Side-chain replacements in a minibinder against a GNAT acetyltransferase

The starting design was an 84-residue minibinder directed at an acetyltransferase (GNAT) domain-containing protein from Gammaproteobacteria. All structures and binding outcomes described here were computed, not measured.

Target sequence: MTLDVSHNIQNMLSLWHLYGAHSKEKLWHSTSWPHRVWHDSLEPGVTIAALAHTSLAKEQKVVMLKDQRQLPPAWLARYQTDGGLQLMNIDLTTSTFARCDKTQLVPVSSESISQINEFSALCSKGFGYEIDTAVLETVAKINSVKLMLLAADGNSVATALLHETERVLGIYQIAVPGEHRGKGYATSIMLHILNYAQQKGVKHACLQASEMGQNLYLKLGFNVCGQLLIYQPK

Starting design: LSEEEIDELLEEFAEKNGVDFEELRKMYRYFKNGDDDALDDYAPFSFGSSAGSGGVRLDSRVYRLFKMLAEDESIEEIREFINQ

A model of the two together, with the target as the first chain:
Amino acid sequence: MTLDVSHNIQNMLSLWHLYGAHSKEKLWHSTSWPHRVWHDSLEPGVTIAALAHTSLAKEQKVVMLKDQRQLPPAWLARYQTDGGLQLMNIDLTTSTFARCDKTQLVPVSSESISQINEFSALCSKGFGYEIDTAVLETVAKINSVKLMLLAADGNSVATALLHETERVLGIYQIAVPGEHRGKGYATSIMLHILNYAQQKGVKHACLQASEMGQNLYLKLGFNVCGQLLIYQPK
Amino acid sequence: LSEEEIDELLEEFAEKNGVDFEELRKMYRYFKNGDDDALDDYAPFSFGSSAGSGGVRLDSRVYRLFKMLAEDESIEEIREFINQ
């Protein structure tokens, strides 16, 4: 059974709502980090129409599906693309994954503020900006969300956030801090996650990859099922 | 392009975008040499993964820069891209 793009999108939007979002003028807005603006359909026509007479702050990122149709000139005059993401899915029932004996996947306890702080610090170092730890504390308590660390020789060397919705495990916040890069830890944590998901009987996984990052996931057997575009005010 | 010219262009890009030149240089060397496992450690860019508010845009621009450098596009074209 093949997972379609709608399951990928619903997993992602579910997580954005869990991060905290409020409705304003027919659109959802992140309450804080990660500063997203979207319509739950992600349809460009609906999203652009809702913003026709609204000004957004520079840090706000409008997310919509990539469409073959040309965007209106009025939109392009006010907004510039911030790049795109590849929506990617994998069928776990037909795949096998290498085992990584030199590393261990370690779940973060939602009751351990020290582990949540460790996750947040590693994520921030890997991304190069501050992650909102308070948001992570909130979502770590949600049953569908798991924060994971990758351990190598007793050190935490990578992060991942897992979010399960009906039929699919979403994979987010993959980060390797600079001092741990160059050793293949992003591949290692992904292999651990995919093996973990198979052992749980999860049939599908999904994620949204940057253009440069998609190669990792293609090699693991993920397939592109769609694209998002991200815009910010000029 | 000589290695010196490549380093100069990488440094120009790094300065304009507020990223660490030595990290960018390492990334390019992994990209050029096909060391995918090493390069993939720099690509944890699921949504929102990069320095500053232009994360996904920065990721796309780094990828384009690396392709331009590896394909020996002219210095003039690469600088024009960097300054966009």

In the binder's third helix, Asp41 hydrogen-bonded to the target backbone from Gly182 to Ala186, while Asp37 and Asp40 formed salt bridges with target Lys219. Glu23 and Tyr42 met target Arg181, and Met27, Val62, Tyr63 and Phe66 gathered around target Met212. In the fourth helix, Val56 and Arg57 lay along the target strand from Asp82 to Leu85. Throughout, residues belong to the binder unless identified as the target's.

1. With arginine in place of Ser49 and proline in place of Ser50, predicted binding stayed about flat. Both loop positions only grazed the target around Tyr129, before and after, and neither replacement was kept.

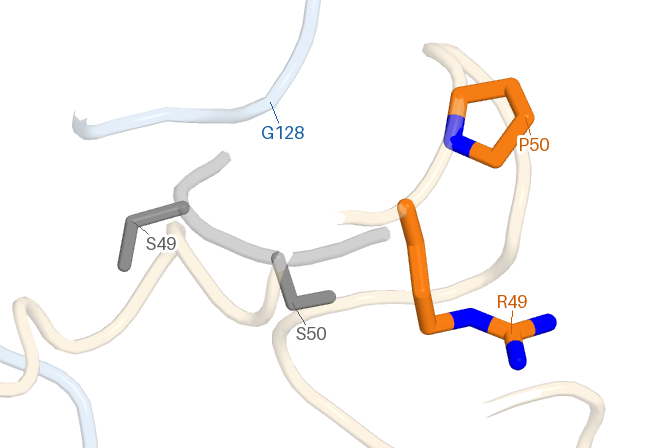
Arginine and proline in place of Ser49 and Ser50 near target Gly128, with the old binder laid onto the new pose (old side chains gray, new orange, target blue). These views use one predicted model apiece and draw its polar contacts as dashes; the description keeps to bonds found in a majority of the models.

2. Glutamine in place of Glu23 and glutamate in place of Tyr42 were computed to be strongly negative for binding. Both original residues had engaged target Arg181. Disturbing that pair may have been costly, but the candidate could not be placed reliably, leaving its contacts unknown.

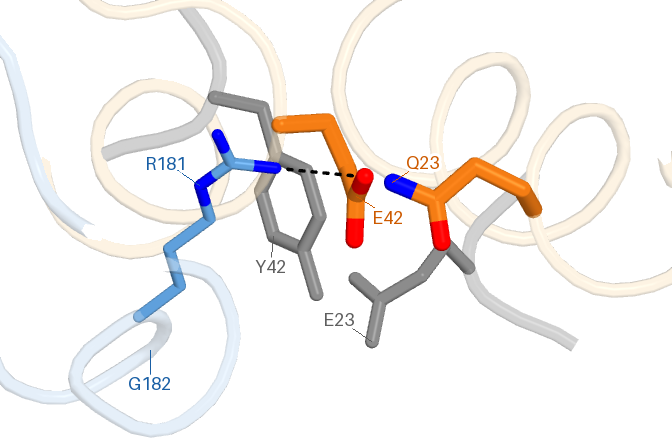
Glutamine and glutamate in place of Glu23 and Tyr42, with target Arg181 and Gly182.

3. With asparagine in place of Glu23 and serine in place of Ala38, the modelled binder underperformed the starting design. The salt bridge to target Arg181 became a neutral hydrogen bond, and Ser38 scarcely reached target Gly182, where alanine had nestled. Either change, or the accompanying shift in pose, could have been responsible.

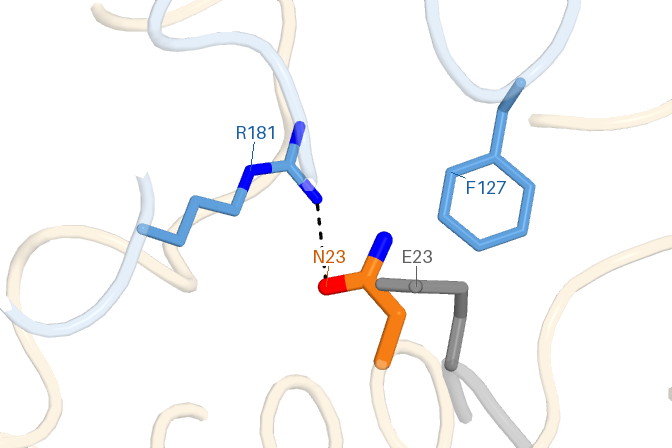
Asparagine in place of Glu23, with target Phe127 and Arg181.

4. Leucine in place of both Tyr42 and Ser49 produced weaker predicted binding. Leu42 still rested against target Arg181, while Leu49 brushed target Arg36, and Ala38 lost contact with target Gly182. An aromatic ring may suit arginine's flat, charged group better than a branched chain does.

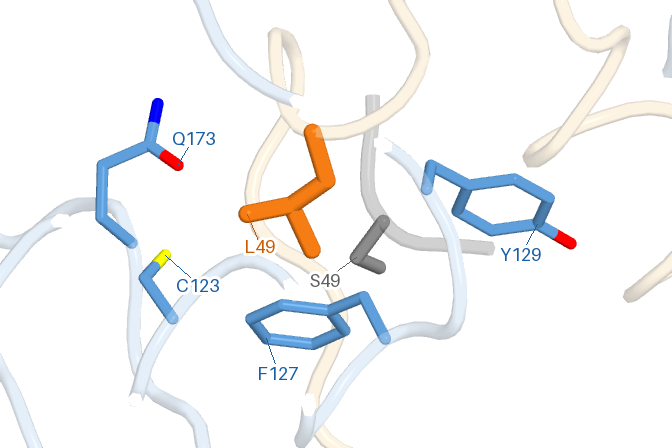
Leucine in place of Ser49, with target Cys123, Phe127, Tyr129 and Gln173.

5. For glutamine in place of Tyr42 and alanine in place of Gly55, binding was expected to fall sharply. No dependable pose emerged. Removing the ring beside target Arg181 was again a possible cause, although Gly55, which had no lasting target contact, may have supplied needed loop flexibility.

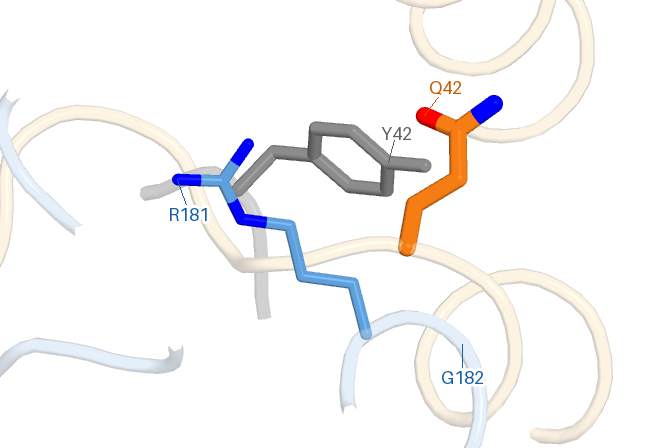
Glutamine in place of Tyr42, laid onto the earlier pose, with target Arg181 and Gly182.

6. Introducing phenylalanine in place of Met27 and asparagine in place of Asp40 kept predicted affinity about level, and the starting design was retained. Phe27 preserved the nonpolar contact with target Met212. In a shifted pose, Asn40 stayed against target Leu216 without the salt bridge to target Lys219, suggesting that this bridge was dispensable or compensated for.

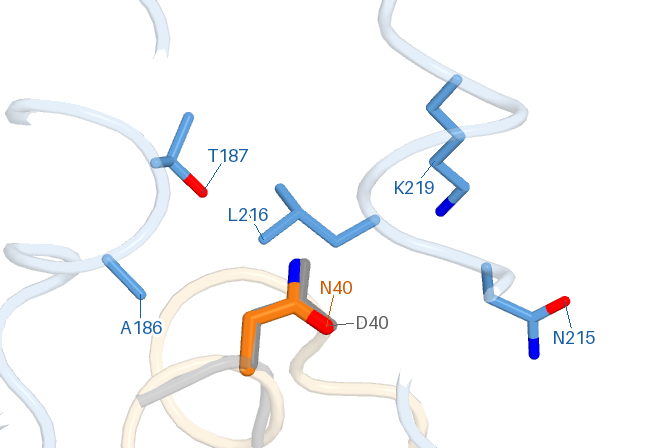
Asparagine in place of Asp40, with target Asn215, Leu216 and Lys219.

7. With tyrosine in place of Glu23 and lysine in place of Arg57, predicted binding went down steeply. Tyrosine could not reproduce the salt bridge to target Arg181, whereas lysine could in principle keep Arg57's backbone hydrogen bond to target Asp82. Without a trustworthy pose, the cause remained unresolved.

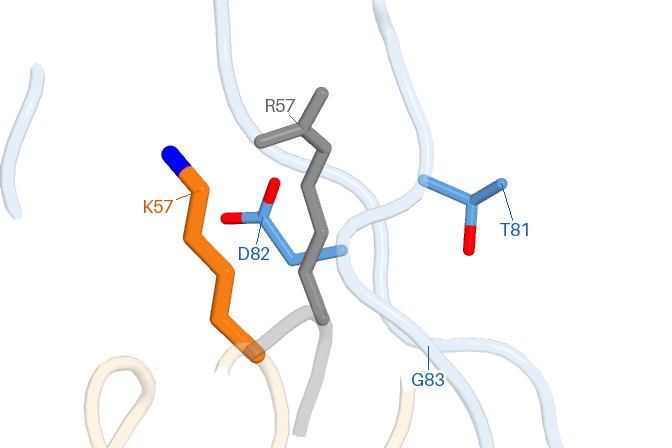
Lysine in place of Arg57, with target Thr81, Asp82 and Gly83.

8. Glutamate in place of Met27 and tyrosine in place of Phe45 were computed to be strongly negative for binding. Met27 had touched target Met212, and the loop backbone at Phe45 had bonded to that of target Ser210. A charge beside methionine was plausibly unfavorable, but the new pose was too uncertain to tell.

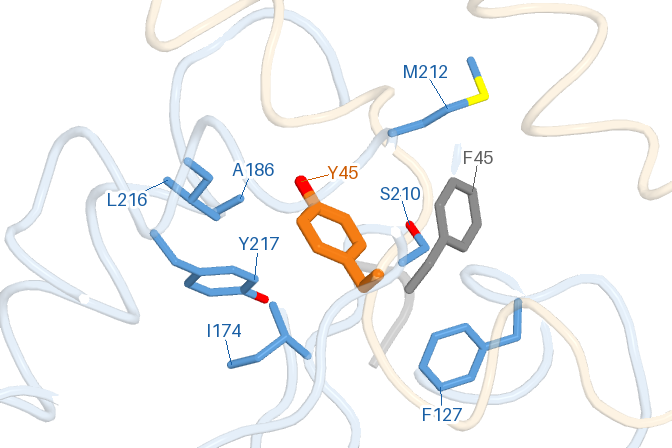
Tyrosine in place of Phe45, with target Phe127, Ile174, Ser210 and Met212.

9. With threonine in place of Asp41 and tryptophan in place of Phe66, the candidate was predicted to underperform the starting design. Trp66 remained against target Met212, but the pose moved and Thr41 made none of the hydrogen bonds to the target's Gly182 to Ala186 backbone. That segment probably favors a carboxylate, which can accept bonds from several backbone amides at once.

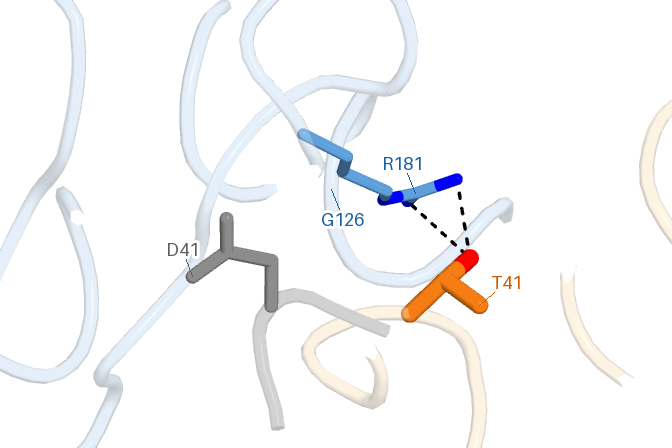
Threonine in place of Asp41, with target Gly126 and Arg181 and the old binder laid onto the new pose.

10. Alanine in place of Asp40 and arginine in place of Ser53 produced much tighter predicted binding. Ala40 gave up the salt bridge to target Lys219 but stayed against target Leu216. Ser53 had skimmed target Lys61 and Asp82, whereas Arg53 found no stable partner. The binder resettled, bringing Asp36, Asp37 and Leu39 against target Asn215, Thr187 and Met212, respectively. A small nonpolar residue beside leucine may have allowed this fit, although neither replacement was tested alone. Both were carried forward in the new best design so far.

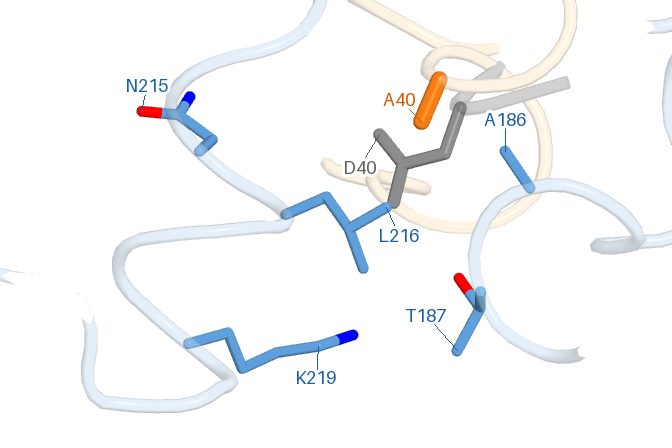
Alanine in place of Asp40, with target Thr187, Asn215, Leu216 and Lys219.

11. For asparagine in place of Ala40 and valine in place of Ser60, binding was expected to fall relative to that design. Asn40 still touched target Leu216, but the pose shifted. In the fourth helix, Val60 exchanged serine's hydrogen bond to target Glu211 for contact with target Gly83. The lost bond or the larger, polar residue at position 40 could explain the decline.

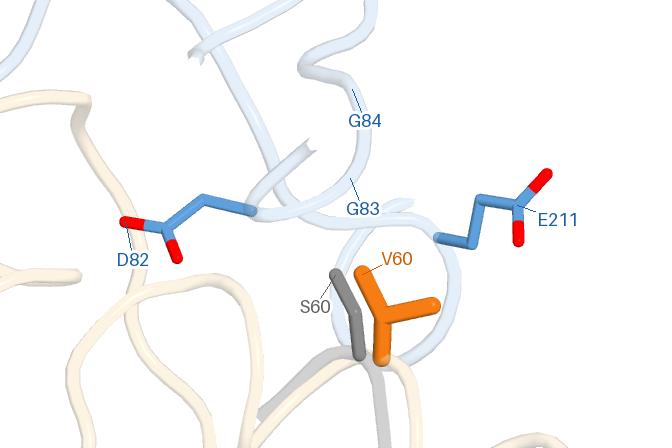
Valine in place of Ser60, with target Gly83 and Glu211.

12. Introducing isoleucine in place of Glu23 and leucine in place of Phe47 left predicted affinity essentially unchanged, and neither was kept. By now Glu23 only grazed target Arg181, and Phe47 had lost its initial contacts, including target Trp16, Val63 and Ile230. Neither new side chain engaged the target steadily, consistent with the flat result.

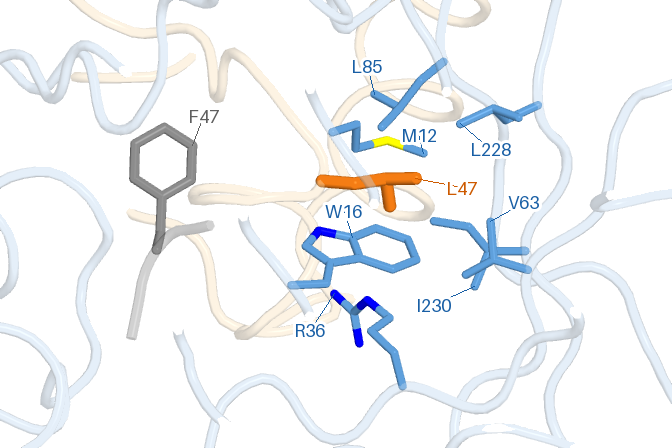
Leucine in place of Phe47, with target Trp16, Val63 and Ile230 and the old binder laid onto the new pose.

13. With glutamine in place of Asp41 and asparagine in place of Tyr63, predicted binding went down sharply. The longer, neutral Gln41 lost aspartate's bonds to the target backbone, and the binder moved. Asn63 still touched target Met212 and hydrogen-bonded to target Glu211, making position 41 the likelier, though unproven, cause.

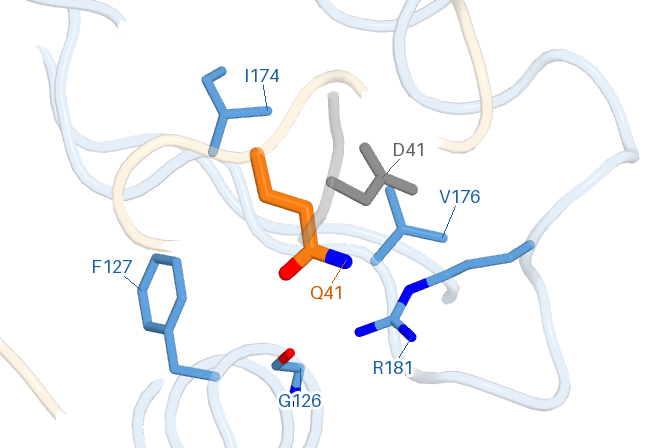
Glutamine in place of Asp41, with target Phe127, Val176 and Arg181 and the old binder laid onto the new pose.

14. Serine in place of Asp36 and tryptophan in place of Asp37 were computed to be negative for binding. Ser36 traded contact with target Asn215 for a hydrogen bond to target Lys219. Trp37 lay against target Thr187 and Leu191 in a shifted pose, which apparently did not repay the loss of aspartate's hydrogen bond to that threonine and salt bridge to that lysine.

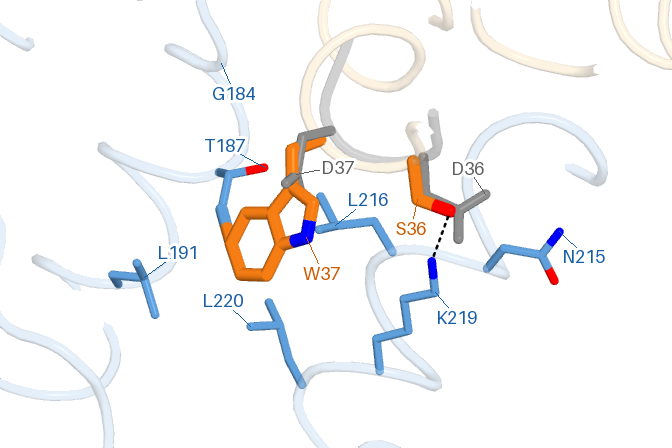
Serine and tryptophan in place of Asp36 and Asp37, with target Thr187, Leu191, Asn215 and Lys219.

15. With leucine in place of Val56 and alanine in place of Val62, the candidate was predicted to outbind the best design so far. Val56 had touched target Gly84, Leu85 and Ile230; Leu56 lay against target Gly83 and Leu85 and added a backbone hydrogen bond with target Asp82. Position 62 went from no regular contact to brushing target Met212. Better pairing with the target strand was a plausible reason, and both replacements were carried forward.

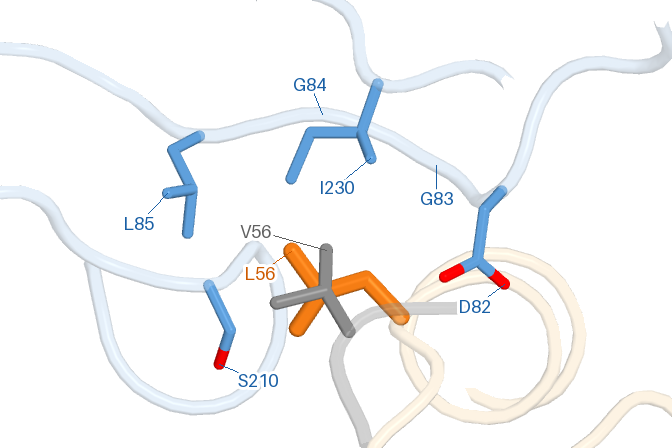
Leucine in place of Val56, with target Asp82, Gly83, Leu85 and Ile230.

16. Isoleucine in place of Phe47 and glutamate in place of Tyr63 produced weaker predicted binding than candidate 15. Position 47 had little contact to lose. Glu63 still touched target Met212 but brought a negative charge close to target Glu211, probably causing repulsion. The pose shifted, and Leu56 lost its backbone bond to target Asp82.

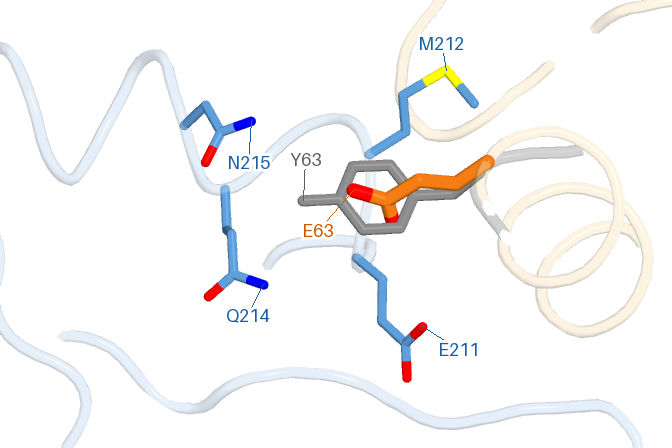
Glutamate in place of Tyr63, with target Glu211 and Met212.

17. For aspartate in place of both Leu56 and Ser60, binding was expected to fall. Asp56 lost leucine's packing and backbone bond along the target strand. Asp60 bonded to the backbone of target Glu211 but sat near its like charge, while Asp59 lost its bonds to the backbone of target Glu211 and Met212. Added negative charge appeared ill suited to this acidic area.

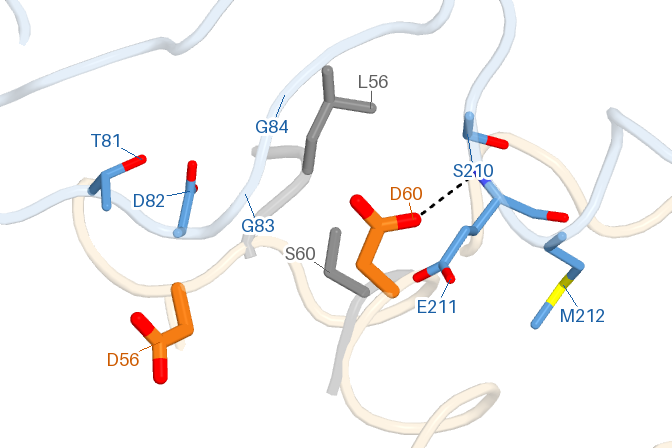
Aspartate in place of Leu56 and Ser60, with target Asp82, Gly83 and Glu211 and the old binder laid onto the new pose.

The best design overall was candidate 15, carrying Ala40, Arg53, Leu56 and Ala62. Its interface was modelled with confidence, and its predicted binding was far better than that of the starting design.

Final design: LSEEEIDELLEEFAEKNGVDFEELRKMYRYFKNGDDDALADYAPFSFGSSAGRGGLRLDSRAYRLFKMLAEDESIEEIREFINQ

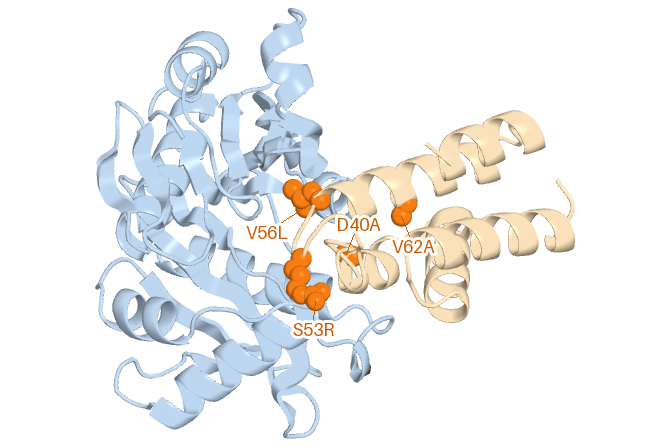
The final complex, with the target pale blue, the binder pale orange and side chains that differ from the start as orange spheres.

The predictions favored a binder anchored by aspartate at position 41 against the target's Gly182 to Ala186 backbone, supported by aspartate at 37 beside target Thr187 and Lys219 and by tyrosine at 42 on target Arg181. They also favored a small alanine at 40 against target Leu216, and leucine at 56, which joined Arg57 in backbone bonding to target Asp82. Met27, Leu39, Ala43, Tyr63 and Phe66 gave target Met212 a largely nonpolar surround, while Asp59 and Ser60 supplied hydrogen bonds along target Ser210 to Met212.

Because replacements came in pairs, these individual preferences remained inferences. On that basis, the predictions favored avoiding neutral substitutes for Asp41 or Asp37, loss of the ring at 42, and new negative charges at 27, 56, 60 or 63, near the target's Asp82, Glu211 and Met212.